# Interface substitutions in a minibinder against a cytidyltransferase-like protein

## The starting design and its pose

The starting design is a 63-residue minibinder that lays a three-stranded sheet against a cytidyltransferase-like domain-containing protein from Candidatus Jorgensenbacteria bacterium. All structures and binding effects here are computed rather than measured, and may be mistaken.

Target sequence: MIIKFSQLPQLRKSLRNKKVVFAGGTFDLFHRGHIESFKNLRRFGDVVVIGVSSDKRVQERKGLNRPILSEKDRLVIVDSIKYVDYALLAPNPAKNKPVPTMRILAILKPDIFITIDKKWVPFRKNVESLNVKLKIIPRGNINSTSRLISKITKRYHK

Starting binder sequence: MDENQRYILMLFVFRKDGSLLASRVVKNIRPSELEEAKREAEEYVRSLGNKDIDYEILIAKAR

Predicted structure:
Amino acid sequence: MIIKFSQLPQLRKSLRNKKVVFAGGTFDLFHRGHIESFKNLRRFGDVVVIGVSSDKRVQERKGLNRPILSEKDRLVIVDSIKYVDYALLAPNPAKNKPVPTMRILAILKPDIFITIDKKWVPFRKNVESLNVKLKIIPRGNINSTSRLISKITKRYHK
Amino acid sequence: MDENQRYILMLFVFRKDGSLLASRVVKNIRPSELEEAKREAEEYVRSLGNKDIDYEILIAKAR
């Protein structure tokens, strides 16, 4: 189910007796690796909540040519995966305040936050202060948006 | 505001390039103490003496 960021407090109340798993990402050109990682999240709790990065956040990190798919399309695609219970668009970054996911964690307070991104290591104390377990897992090598773009560019250039 | 509600204040201090320079966590904040806790966090940032930093304060309800 797609929810708004403003609905997180209500969602948290409805999930008070559930083990909640949170993960975030861009999920641009969607691929099998995304599906397998969502399936694996089911092993860690009763409810899977996915945060989808805004277009603005992706452009700031990856440049103006990204994302390929709009935040609306990416959100709908993620919500359509049978392993996902709730999906939301992460709030737009404030200038000089680059941690939209931390704002989600502060309200949702999942039992576990799972990420492939080692940038979260310095934030462990902050995440754990919310009684949220931080689990950093290895990045899978099956597919990526950049590899798909490269294959398309090479195959269809001229 | 629930007077029995406790809060957590998180301070994030960033370098100009966006990397994390410092962070602090203050727990067990009463509703009446929130403004003082914010002021203390801002005083800490000023005491660092670094002109090329930015910060964010995030307040969360304790479980």

On the binder's first strand, Met10, Phe12 and Phe14 cover a patch that includes target Met102 and Phe123. On the second, Ser23 hydrogen-bonds to target Asn126. The third runs from target Lys97 past Ala106 to Lys109. Substitutions are numbered on the binder, and each variant is built on the reference, the best design so far.

## The strands facing target Lys97, Ala106 and Asn126

Grafting p.Glu56Trp + p.Ala62Tyr onto the reference loosens its predicted grip. Glu56 lies against target Lys97, and Ala62 grazes Lys109. With aromatic rings at both sites, no reliable pose emerges; added bulk or the lost negative charge may be responsible.

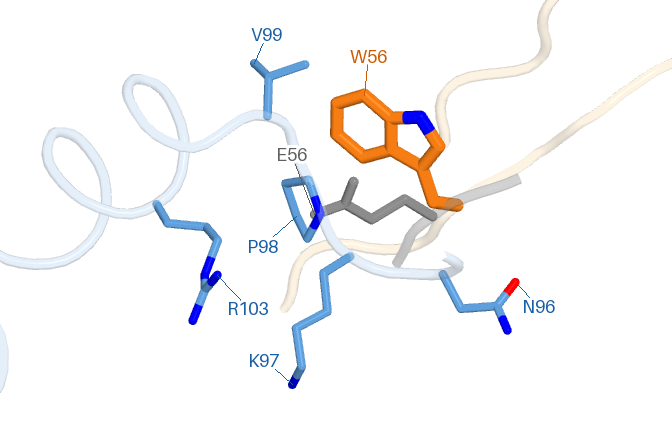
Close-up of p.Glu56Trp near target Lys97 and Pro98, with the old side chain gray, the new one orange and target residues blue. Each close-up shows one of several predicted models, with close polar atoms joined by dashes; the text goes by what most predictions agree on, which may be fewer bonds.

The p.Phe14Leu + p.Ala60Asp change is predicted to hurt binding severely. Phe14 covers target Pro98, Val99 and Phe123, while Ala60 meets Ala106. The variant's placement is uncertain, but a carboxylate plausibly suits that small nonpolar contact poorly.

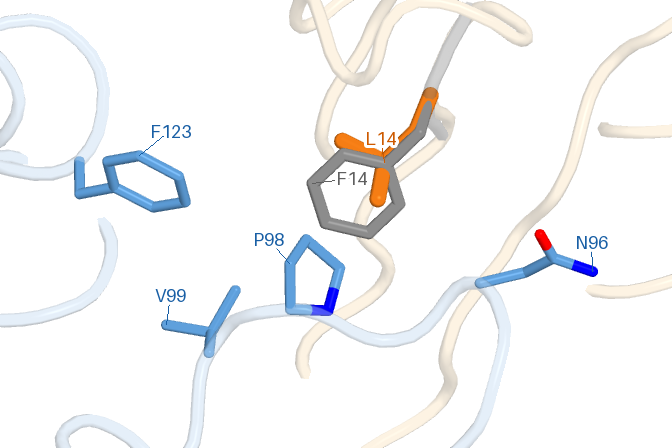
p.Phe14Leu near target Pro98, Val99 and Phe123, overlaid on the reference pose.

The p.Ser23Leu + p.Arg24Gln variant shows greatly reduced binding in the model. Ser23 hydrogen-bonds to target Asn126, which Arg24 only brushes. Leucine's side chain cannot make that bond, which may explain why no dependable pose is found.

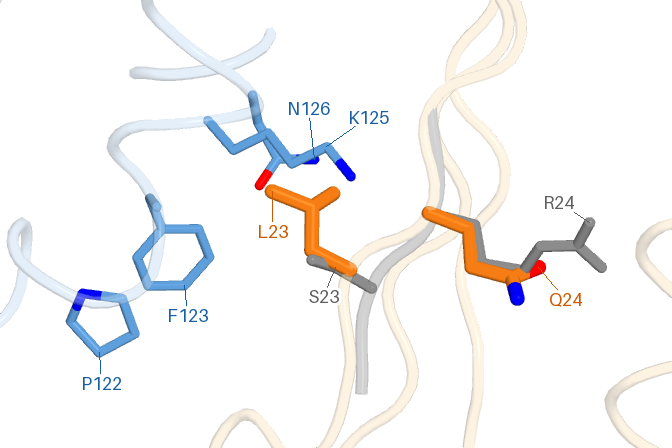
p.Ser23Leu + p.Arg24Gln near target Lys125 and Asn126, overlaid on the reference pose.

The binder carrying p.Glu56Val + p.Ala60Asp is expected to fall far short of the reference. Its contacts with target Lys97 and Ala106 cannot be assessed reliably. A second large loss involving Asp60 casts suspicion on that residue without isolating it.

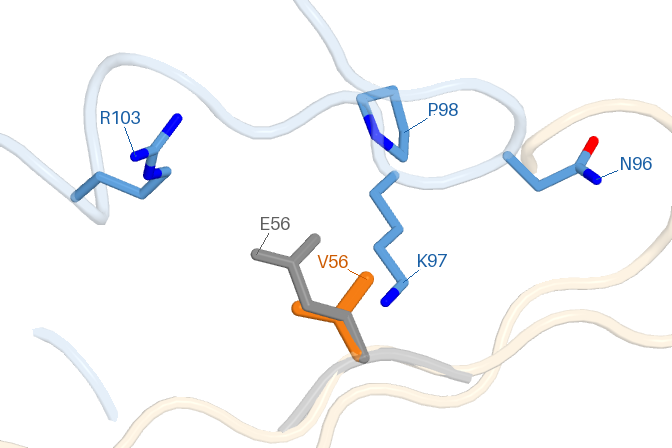
p.Glu56Val near target Lys97 and Arg103, overlaid on the reference pose.

Introducing p.Ser23Asn + p.Leu58Trp weakens the predicted hold, leaving the pose in doubt. Asparagine has a different hydrogen-bonding reach from the serine facing target Asn126. Tryptophan may also be too large for leucine's place against target Met102 and Arg103.

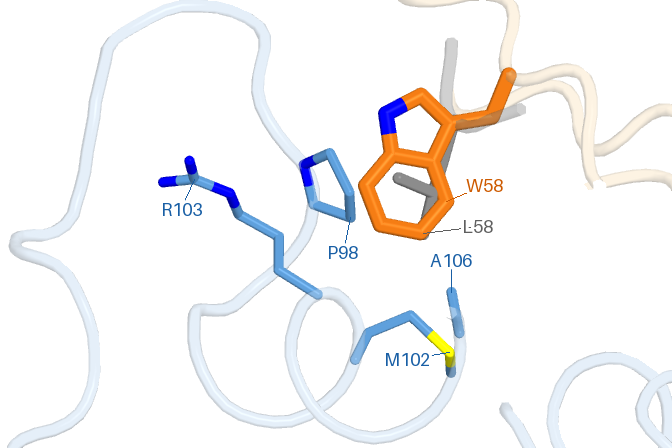
p.Leu58Trp beside target Met102, Arg103 and Ala106.

## The third strand and its neighbors

The p.Tyr55Ala + p.Glu56Asp change is roughly neutral for computed binding, so the reference stays. Tyr55 has no consistent target contact, and Ala55 only skims Asn96. The shorter Asp56 retains target Lys97 and adds Asn96 and Pro98, to no evident benefit.

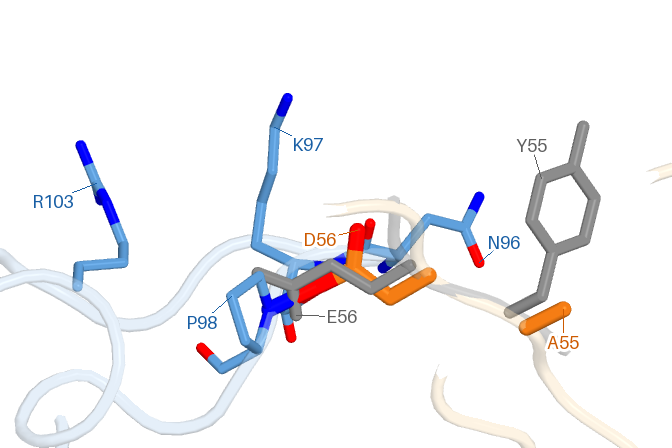
p.Tyr55Ala + p.Glu56Asp beside target Asn96, Lys97 and Pro98.

The p.Glu56Asp + p.Ala62Thr variant shows essentially unchanged predicted binding and is not retained. Asp56 here forms salt bridges with target Lys97 and Arg103, and both it and binder Phe12 reach Pro98. Possibly offsetting these gains, position 62 loses its slight contact with target Lys109, and binder Val25 leaves Asn126.

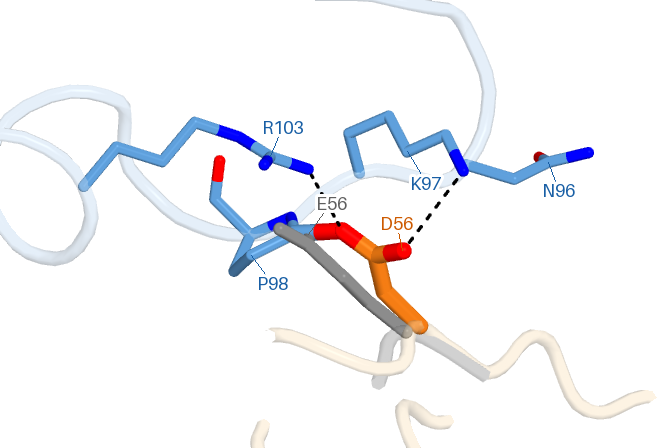
p.Glu56Asp beside target Lys97, Pro98 and Arg103.

With p.Met10Leu + p.Ala60Val, the binder underperforms the reference in the model and has no convincing pose. Flexible Met10 spans target Met102, Asn126 and Leu130, and Ala60 sits against Ala106. Branched replacements may fit either space less well.

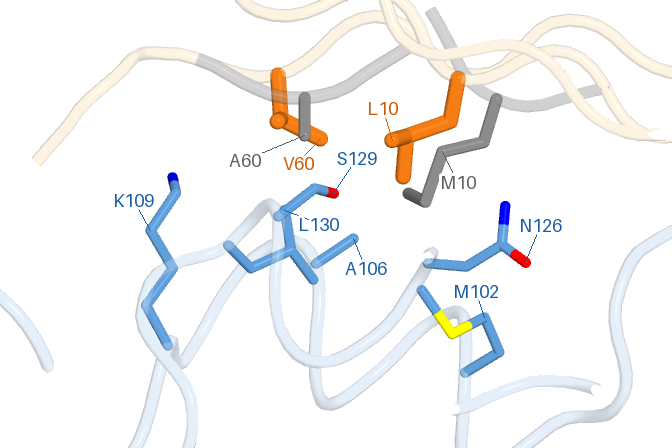
p.Met10Leu + p.Ala60Val near target Met102, Ala106, Asn126 and Leu130.

Adding p.Ser23Leu + p.Tyr55Arg sharply loosens the predicted grip, and the complex is unresolved. Since Tyr55 makes no lasting contact, losing the hydroxyl bonded to target Asn126 is the more obvious suspect, although arginine also adds positive charge near a lysine-bearing target loop.

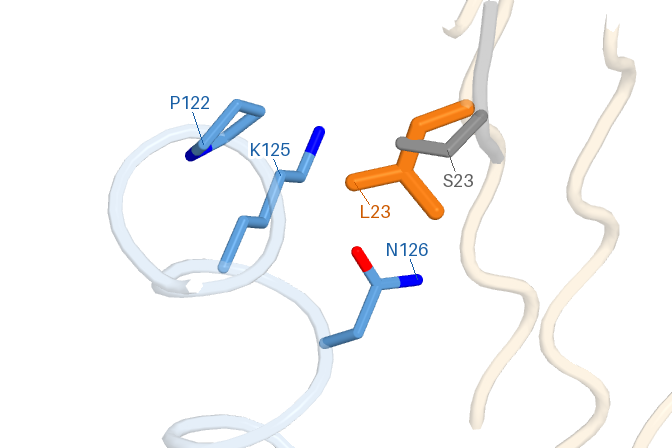
p.Ser23Leu near target Pro122, Lys125 and Asn126, overlaid on the reference pose.

The p.Asp54Ala + p.Leu58Val change greatly harms modelled binding, with no trustworthy pose. Asp54 only grazes target Asn96, whereas Leu58 rests on Met102 and Arg103. Valine may be too short to fill that space.

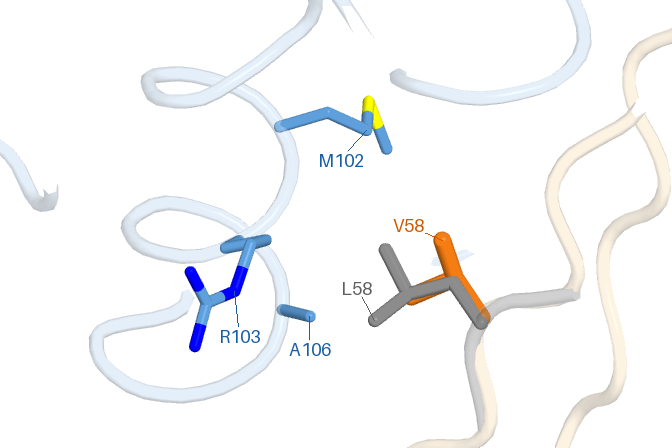
p.Leu58Val near target Met102, Arg103 and Ala106, overlaid on the reference pose.

## The Asn126 helix and the Pro98 loop of the target

The p.Ser23Thr + p.Val25Ile variant shows greatly improved predicted binding and becomes the reference. Threonine preserves the hydrogen bond to target Asn126. Where valine meets only Asn126, the longer isoleucine also reaches Lys125 and Ser129, and binder Phe12 gains target Pro98. Broader packing around a preserved bond is a plausible explanation, though neither substitution is tested alone.

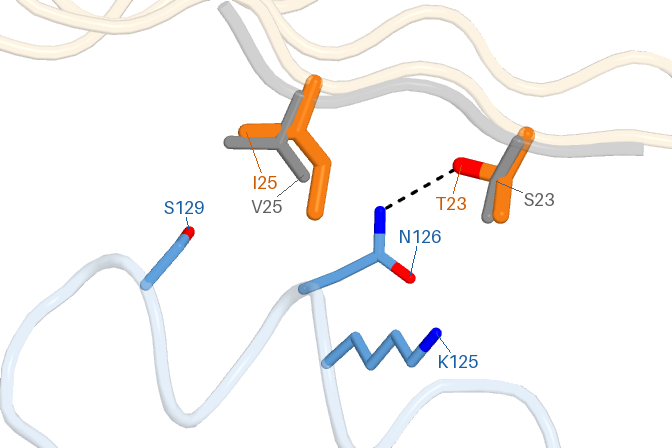
p.Ser23Thr + p.Val25Ile beside target Lys125, Asn126 and Ser129.

The binder carrying p.Phe14Tyr + p.Glu56Ser outperforms this reference in the model and replaces it. Phe14 by now has no stable contact, and tyrosine lightly touches target Pro98 and Val99. Ser56 meets Asn96, Lys97 and Pro98, just as Glu56 does in the outgoing reference. These small differences do not clearly explain the gain.

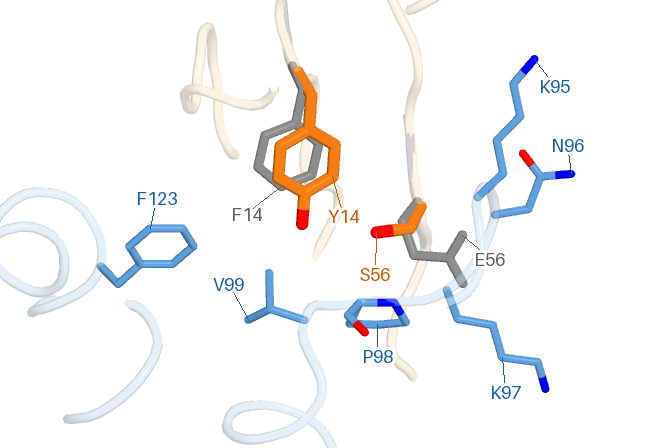
p.Phe14Tyr + p.Glu56Ser beside target Asn96, Lys97, Pro98 and Val99.

Grafting on p.Ser56Met + p.Leu58Gly greatly weakens the expected grip, and no firm pose remains. Methionine adds bulk against the target's Asn96 to Pro98 stretch. Glycine removes the side chain covering target Pro98, Met102 and Ala106, and may also destabilize the strand.

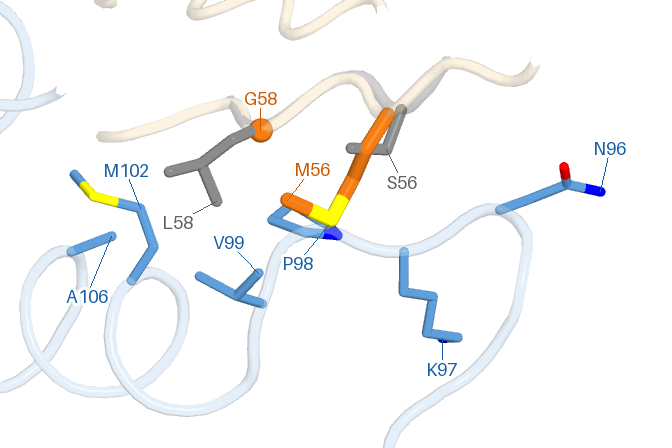
p.Ser56Met + p.Leu58Gly near target Lys97, Pro98 and Met102, overlaid on the reference pose.

The p.Ile25Leu + p.Ile57Val change hurts predicted binding. Position 57 skims target Pro98 either way, but Leu25 keeps only Lys125 and Ser129, losing Asn126. Binder Ile8 gains target Ser129 as Lys27 loses it, and Met10 leaves target Met102. Isoleucine's branching at position 25 may fit this helix better.

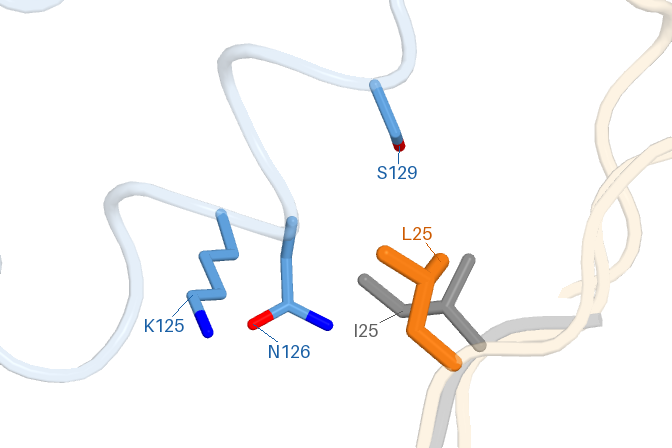
p.Ile25Leu beside target Lys125, Asn126 and Ser129.

## The target's Met102 patch and its edges

The p.Phe12Leu + p.Asp54Glu variant shows much weaker computed binding. Phe12 spans target Pro98, Met102, Phe123 and Asn126, whereas leucine retains only Pro98. Binder Tyr14 picks up Phe123, evidently without compensating. Position 54 loses only a faint contact with target Lys95, so the missing ring is the likelier cause.

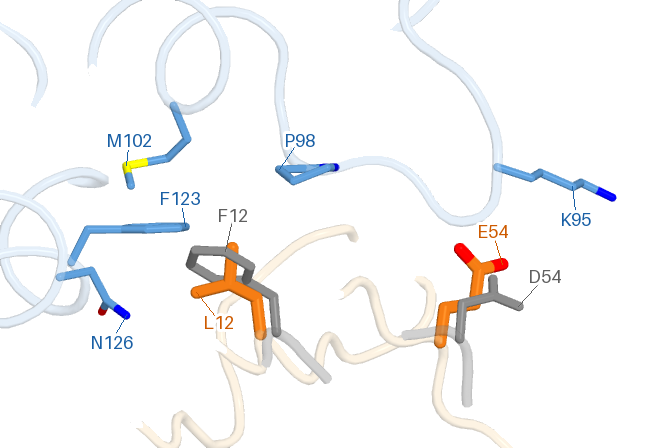
p.Phe12Leu + p.Asp54Glu near target Lys95, Pro98, Met102 and Phe123.

With p.Asp54Ser + p.Leu58Phe, the binder is predicted to trail the reference by a wide margin. Ser54 gives up the light touch on target Lys95. Phe58 keeps leucine's partners and adds Arg103, but binder Met10 loses target Met102 and Ser56 loses Pro98. The larger ring may displace neighboring contacts.

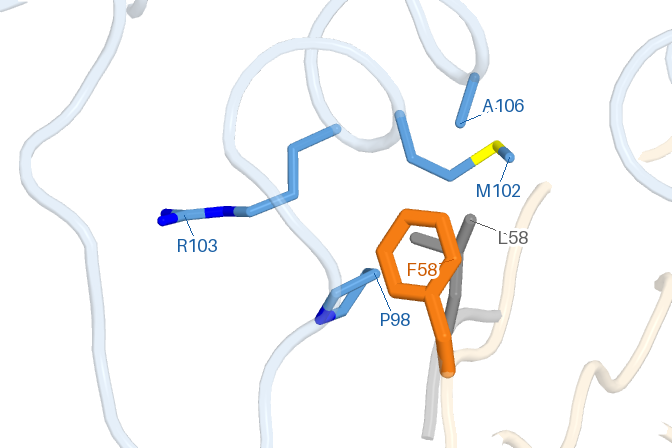
p.Leu58Phe beside target Pro98, Met102, Arg103 and Ala106.

Introducing p.Tyr14Leu + p.Ile29Leu tightens the predicted grip, and this variant becomes the reference. Position 14 trades glancing contacts with target Pro98 and Val99 for one with Phe123, while neither residue at position 29 consistently meets the target. The contacts leave the improvement unexplained.

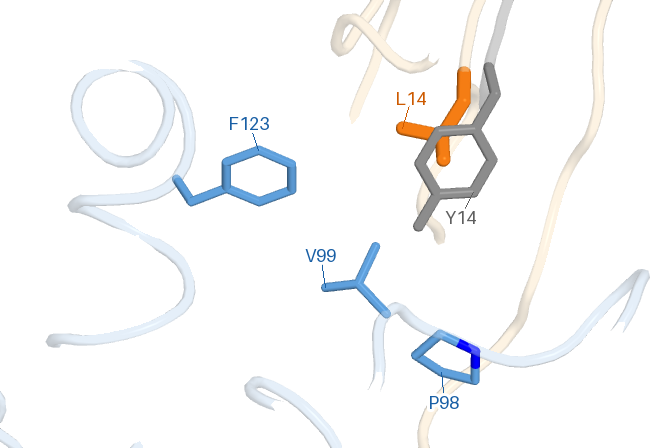
p.Tyr14Leu near target Pro98, Val99 and Phe123.

The p.Tyr55Arg + p.Lys61Glu change is predicted to impair binding heavily, and the pose becomes uncertain. Tyr55 only brushes target Asn96, and Lys61 forms a backbone hydrogen bond with Lys109. Glutamate could in principle keep such a bond, so the cause is unclear.

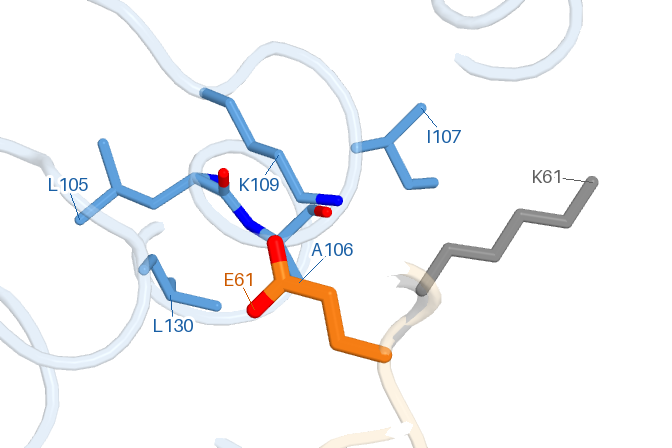
p.Lys61Glu near target Ala106 and Lys109, overlaid on the reference pose.

## The final design and the target's preferences

The best design carries p.Phe14Leu + p.Ser23Thr + p.Val25Ile + p.Ile29Leu + p.Glu56Ser. It has a confidently modelled interface and is predicted to bind far better than the starting design.

Final binder sequence: MDENQRYILMLFVLRKDGSLLATRIVKNLRPSELEEAKREAEEYVRSLGNKDIDYSILIAKAR

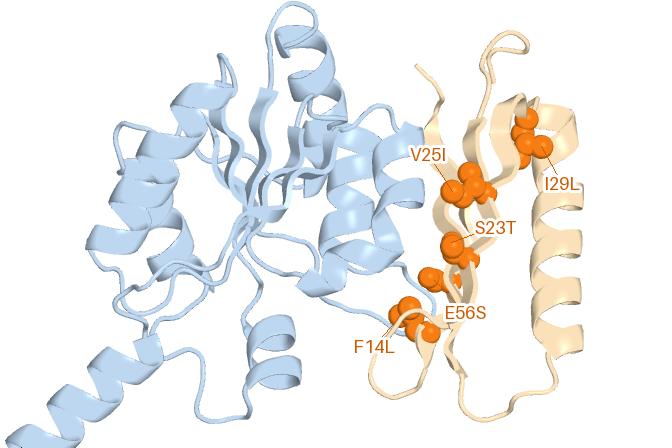
The final complex, with the target pale blue, the binder pale orange and side chains that differ from the start as orange spheres.

The predictions favor a closely fitted nonpolar center over target Met102: flexible methionine at binder position 10, an aromatic ring at 12 and leucine at 58. Against the target's Asn126 helix, they favor a small hydroxyl-bearing residue at 23 and isoleucine at 25, as in the pairing of Thr23 with Ile25. Position 56 accepts serine or an acidic residue, though salt bridges there bring no evident net gain, and position 14 need not be aromatic. Binder Leu20 on target Pro122 and Phe123, Lys27 on Ser129, small Ala60 on Ala106 and the backbone bond from Lys61 to Lys109 complete the interface.

Because substitutions come in pairs, individual effects remain inferences. With that limit, the predictions argue against shrinking Phe12, enlarging or shortening Leu58, removing the hydroxyl at 23, or using leucine at 25. They also disfavor larger or charged residues at 60, hydrophobic residues at 56 and arginine at 55.